Scientist: The target is an alphaproteobacterial molybdenum ABC transporter ATP-binding protein, possibly just one domain: MACGVQGPLDLAATPETRPPDRRSPMPDSVAYTDNLLNLAAVIYQPEDDVDTLLADFALGLRDRGCRVGGIVQRNHKGDCGPVKLMEVMDLNTGRVIPICQNLGPGSVACRLDTGGLADAALAVAQAVADRVELVLVNKFGKTEAEGRGLRGEIAAAIDAGLPVLTAVPWRFYEAWMAFTGGYGTTLVCDTGVITTWWEDWARRADWRRAN

The starting binder is a nanobody: QVQLVESGGGLVQAGDSLRLSCAASGRTGSIIFMGWFRQALGKEREFVAVIFWDPDTKYYTDSVKGRFTISRDNAKNTVYLQMNSLKPEDTAVYYCARDDYRRSGSDPGGGNTFYWGQGTQVTVSS

Where does it sit?

Colleague: Its CDR1 and CDR2 loops gather around target W170, the helix residue Y173, the strand residue T186 and the loop residue V188. CDR3 reaches target L37, M177 and T185, while the framework forms salt bridges with target E47 and E174. All structures and outcomes here are computed, not measured, so real binding may differ.

Scientist: Call the best design so far the template, replaced only when a variant beats it. What do R103Y and S106N do in round one?

Colleague: Predicted binding is much weaker. In CDR3, R103 only grazes target N35, and S106 has no stable partner. The variant cannot be placed reliably, so its contacts are unknown, and the sparse old ones don't explain the drop.

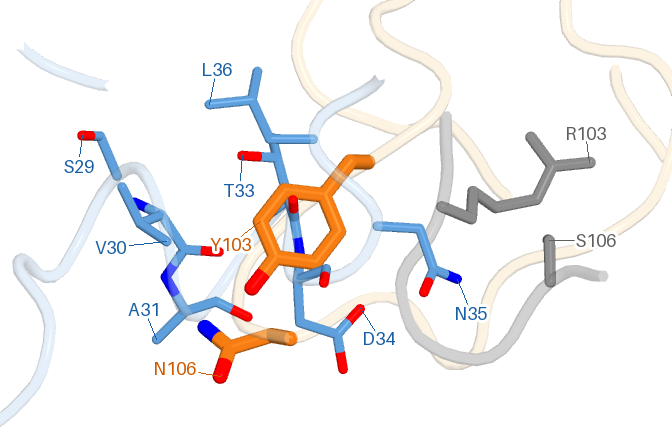
R103Y and S106N overlaid on the template's pose near target D34 and N35, with old side chains gray, new ones orange and target residues blue. In every panel, a dashed line is a polar contact in that particular model; the text follows the consensus of the predictions, so the two can differ.

Scientist: What about D99V with Y101R in round two?

Colleague: That comes out far behind in the prediction. CDR3's D99 hydrogen-bonds to target Y173 and T186, and Y101 rests against target T185. The variant's placement is uncertain. Valine's side chain cannot form those bonds, which may contribute in this setting.

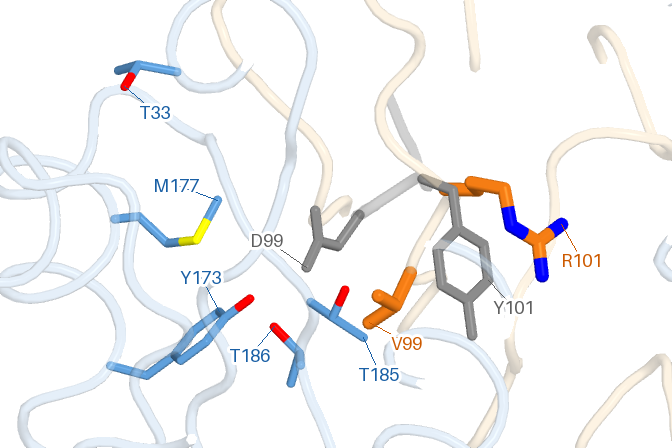
D99V and Y101R beside target Y173, T185 and T186.

Scientist: Round three pairs D107E with N112E.

Colleague: The pair is predicted to bind far more weakly. Neither CDR3 position holds the target steadily in the template, and no dependable pose emerges afterward, so the contacts offer no explanation.

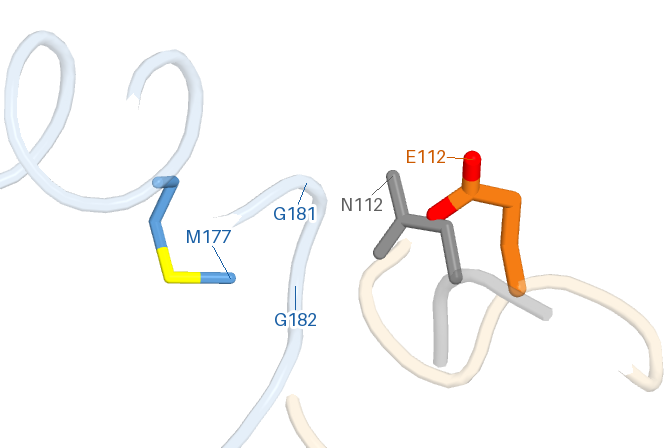
N112E overlaid on the template's pose near target M177, G181 and G182.

Scientist: And I32Q with G105H in round four?

Colleague: It is greatly inferior by the score. CDR1's I32 lies against target T186, while CDR3's G105 brushes target D34. The new arrangement is unclear. A polar glutamine might weaken the packing, or histidine might restrict a turn that glycine allows.

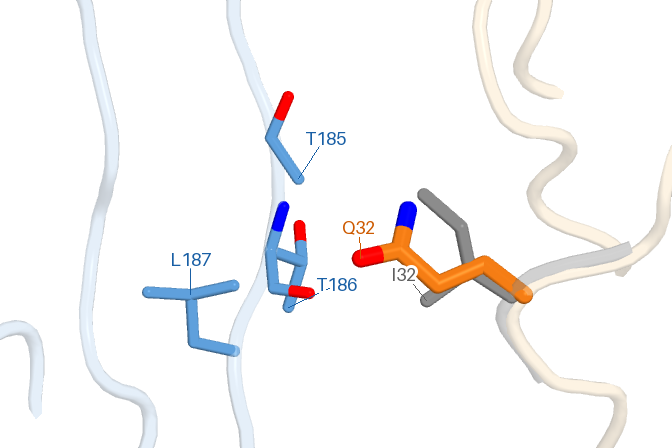
I32Q overlaid on the template's pose beside target T185, T186 and L187.

Scientist: Round five brings V50P, S104A and N112V.

Colleague: Predicted binding is far weaker. CDR2's V50 contacts target W170. In CDR3, S104 skims target A31, Y32 and D34, and N112 has no regular partner. There is no trustworthy new pose, but proline lacks a backbone NH and could distort the strand facing W170.

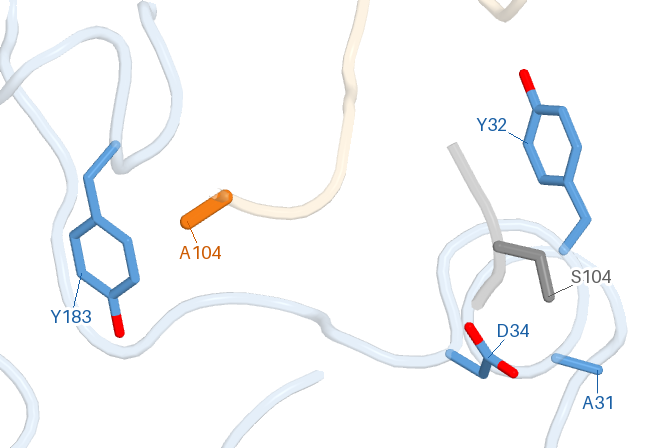
S104A overlaid on the template's pose near target A31, Y32 and D34.

Scientist: How do I32K, F33V and V50M fare in round six?

Colleague: They come out far behind in the prediction. The binder shifts: K32 trades packing against target T186 for a hydrogen bond to the target's G184 backbone. Where F33 presses against target W170 and Y173, V33 hardly reaches Y173, although M50 keeps W170 and adds Y173. Binder F52 also loses target W170, D99 its bond to T186, and Y101 its contact with T185. The new contacts seem a poor exchange for the aromatic packing, though no single substitution can be blamed.

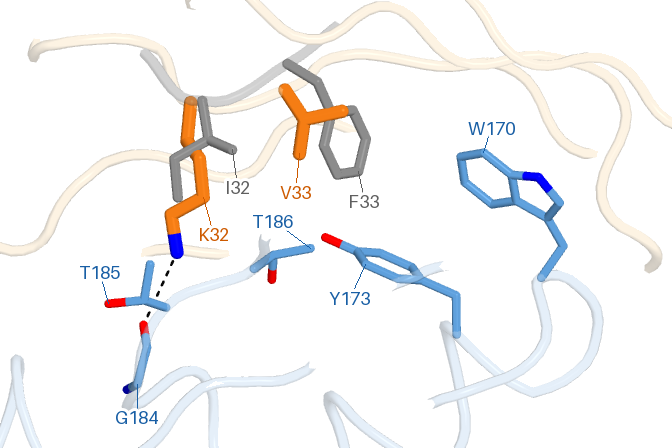
I32K and F33V beside target W170, Y173, G184 and T186.

Scientist: Round seven combines G29S, F52I and T113R.

Colleague: This variant is predicted to bind much more weakly. Of the three original residues, only CDR2's F52 engages the target consistently, spanning W170, T186 and V188. Isoleucine may cover that patch less well than a flat ring, but there is no reliable pose to check.

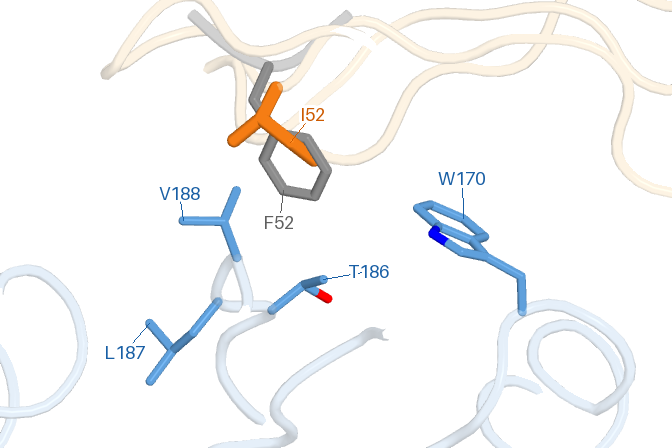
F52I overlaid on the template's pose beside target W170, T186 and V188.

Scientist: What of I31V with N112E in round eight?

Colleague: By the score, it is far inferior. Neither I31 in CDR1 nor N112 in CDR3 has a lasting target contact, and the variant's position is unresolved, leaving the cause open.

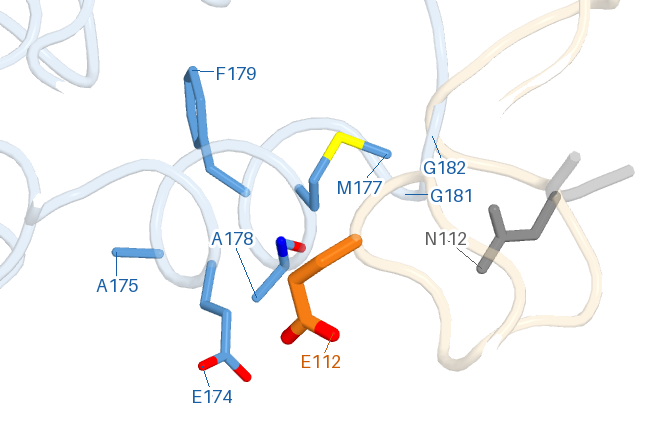
N112E overlaid on the template's pose near target M177, A178 and G182.

Scientist: Round nine has S30N, F33L and P55V.

Colleague: Predicted binding is again much weaker. Binder S30 meets target Y32, F33 meets W170 and Y173, and CDR2's P55 meets V188 and V193. The variant has no settled pose. Losing the ring at 33 may matter, as in round six, but so may losing proline's rigidity.

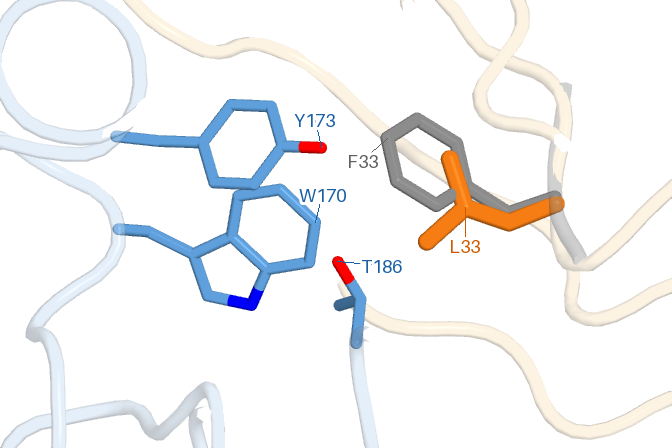
F33L overlaid on the template's pose beside target W170 and Y173.

Scientist: And round ten, with Y59H, Y101L and G105W?

Colleague: It falls far behind in the prediction, so the starting design remains the template. CDR2's Y59 leans on target Q45 and W170 and hydrogen-bonds to the C189 backbone. Binder Y101 contacts target T185, and G105 grazes D34. The new contacts are uncertain, but histidine may be too short to replace tyrosine, and tryptophan may crowd CDR3.

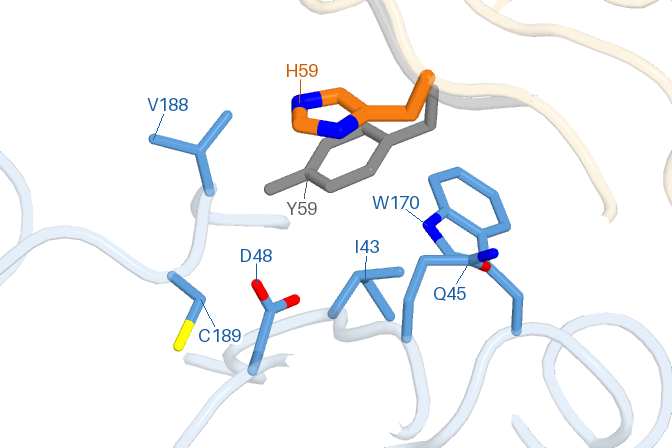
Y59H overlaid on the template's pose beside target Q45, W170 and C189.

Scientist: Round eleven puts D99V, Y101R and N112E together.

Colleague: This is predicted to bind more tightly and becomes the template. The binder repositions, and position 112, previously unengaged, now sits against target T185 and T186. E112 hydrogen-bonds to both the side chain and backbone of T186, and its own backbone bonds to that of target G182. Meanwhile V99 gives up aspartate's hydrogen bonds and only brushes target Y173, R101 contacts target T33 instead of T185, and binder R102 leaves target L37.

Round two differs only in lacking N112E, so that substitution matters here. Yet variants carrying it lose in rounds three and eight, with D99 and Y101 present. Perhaps glutamate, a good hydrogen-bond acceptor, can reach this strand only once those residues vacate it.

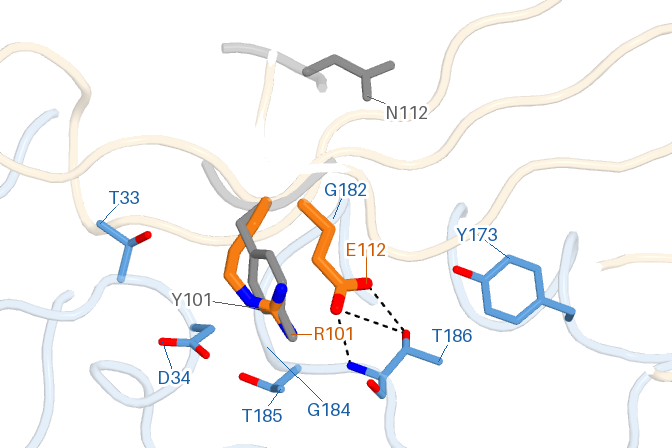
N112E and Y101R near target T33, G182, T185 and T186, with the old binder overlaid on the new pose.

Scientist: From that template, round twelve makes F52Y, Y59N and G109K.

Colleague: The result is greatly inferior by the score. In the template, F52 covers target I43, W170, T186 and V188, Y59 retains its contacts, and CDR3's G109 skims target L37. The variant cannot be placed with confidence. A hydroxyl at 52 may suit that largely nonpolar patch poorly, and N59 removes a ring beside W170.

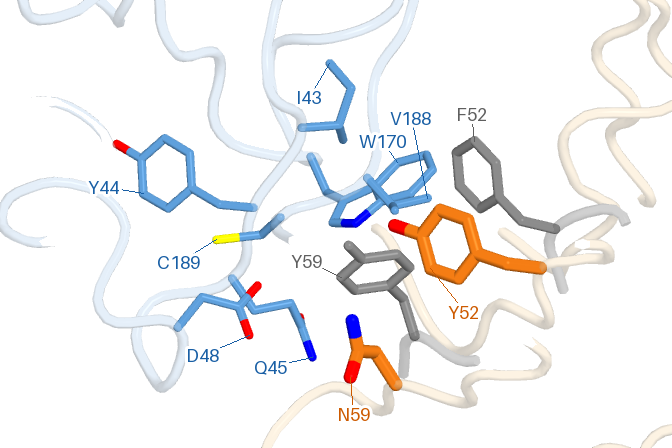
F52Y and Y59N beside target I43, Q45, W170 and V188.

Scientist: What happens with R101Y and E112N in round thirteen?

Colleague: Predicted binding is far weaker. These reversions leave only D99V, removing the arginine beside target T33 and the glutamate bonded to target G182 and T186. No dependable pose remains, suggesting that V99 alone cannot account for round eleven's gain.

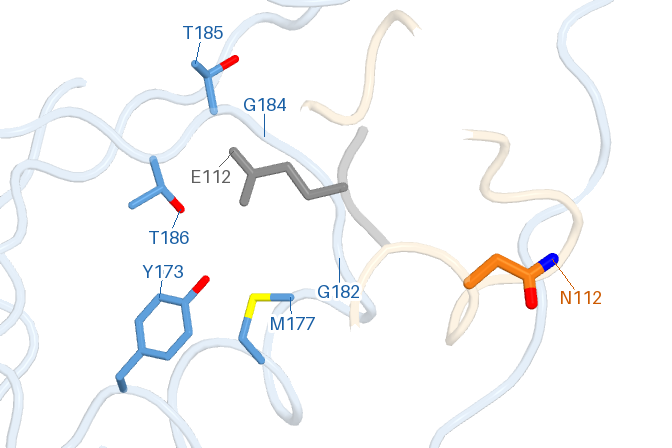
E112N overlaid on the template's pose beside target G182, T185 and T186.

Scientist: Round fourteen introduces F33W, G110V and G111M.

Colleague: They come out far behind in the prediction. Binder F33 sits against target W170 and Y173. Both CDR3 glycines lightly touch target L37, and G111 also brushes G182 and G184. With the new pose unresolved, I can only suggest that tryptophan is too bulky, or that replacing the glycines disturbs the loop leading to E112.

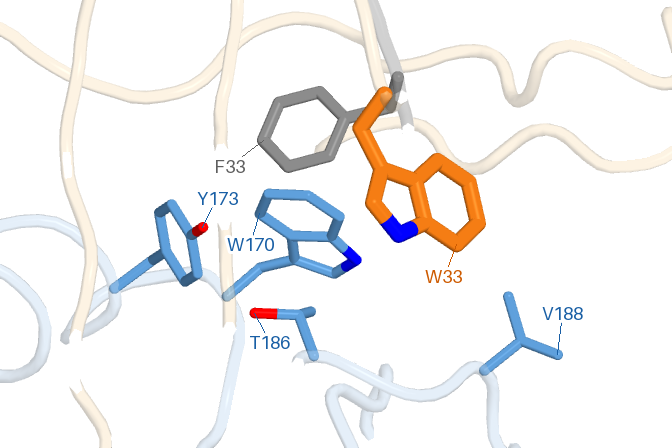
F33W overlaid on the template's pose beside target W170, Y173 and T186.

Scientist: How about F52Q with G109A in round fifteen?

Colleague: That is predicted to bind much more weakly. Q52 keeps target V188 but loses I43, W170 and T186, while A109 grazes target L36 instead of L37. As the binder moves, its F33 swaps target Y173 for T186 and its F37 gains W170, but its P55 leaves V188 and its R45 loses the salt bridge to E174. Flexible, polar glutamine probably anchors this patch less well than phenylalanine.

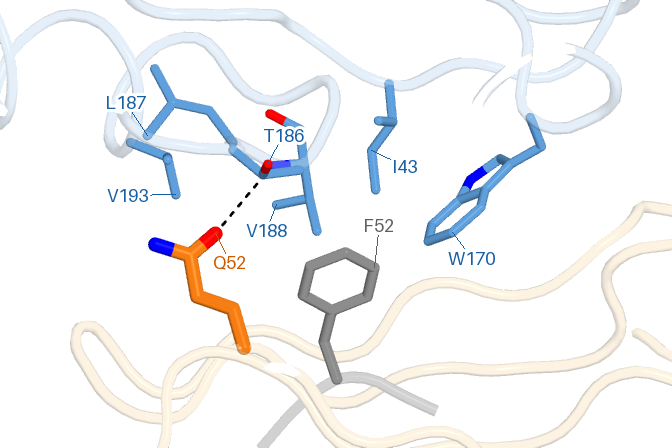
F52Q beside target I43, W170, T186 and V188.

Scientist: Round sixteen pairs T57V with D107E.

Colleague: Predicted binding is stronger, and both substitutions enter the template. CDR2's T57 contacts target V188, whereas V57 has no steady partner, and neither residue at CDR3 position 107 has one. Binder Y59 gains packing against target I43. That may reflect an indirect adjustment, but the contacts don't establish which substitution helps.

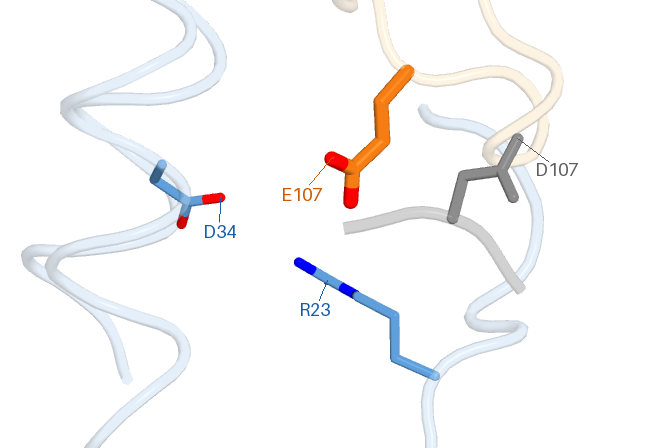
D107E with target R23 and D34, with the old binder overlaid on the new pose.

Scientist: Which design is best overall?

Colleague: That one, carrying T57V, D99V, Y101R, D107E and N112E. It is far superior to the start by the score, and its interface is confidently predicted. Its sequence is: QVQLVESGGGLVQAGDSLRLSCAASGRTGSIIFMGWFRQALGKEREFVAVIFWDPDVKYYTDSVKGRFTISRDNAKNTVYLQMNSLKPEDTAVYYCARVDRRRSGSEPGGGETFYWGQGTQVTVSS

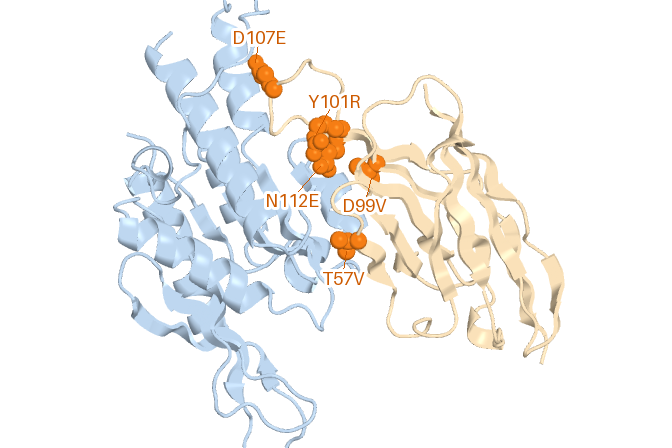
The final complex, with the target pale blue, the binder pale orange and side chains differing from the start as orange spheres.

Scientist: So what does this target want from a binder?

Colleague: The predictions favor aromatic and nonpolar cover around target W170, supplied by binder F33, F47, V50, F52 and Y59. Binder F114 extends it over target Y173 and M177, and P55 over V188 and V193. They also favor glutamate at binder 112, hydrogen-bonded to target T186, in company with V99 and R101. Binder R45 and K65 offer positive charges to target E174 and E47, though neither position is varied.

The predictions argue against resizing or adding polarity to binder F33 and F52, shortening Y59, putting proline at 50, or replacing the CDR3 glycines tried here. Each warning rests on grouped substitutions, and a substitution that appears in a losing variant can still help with different partners.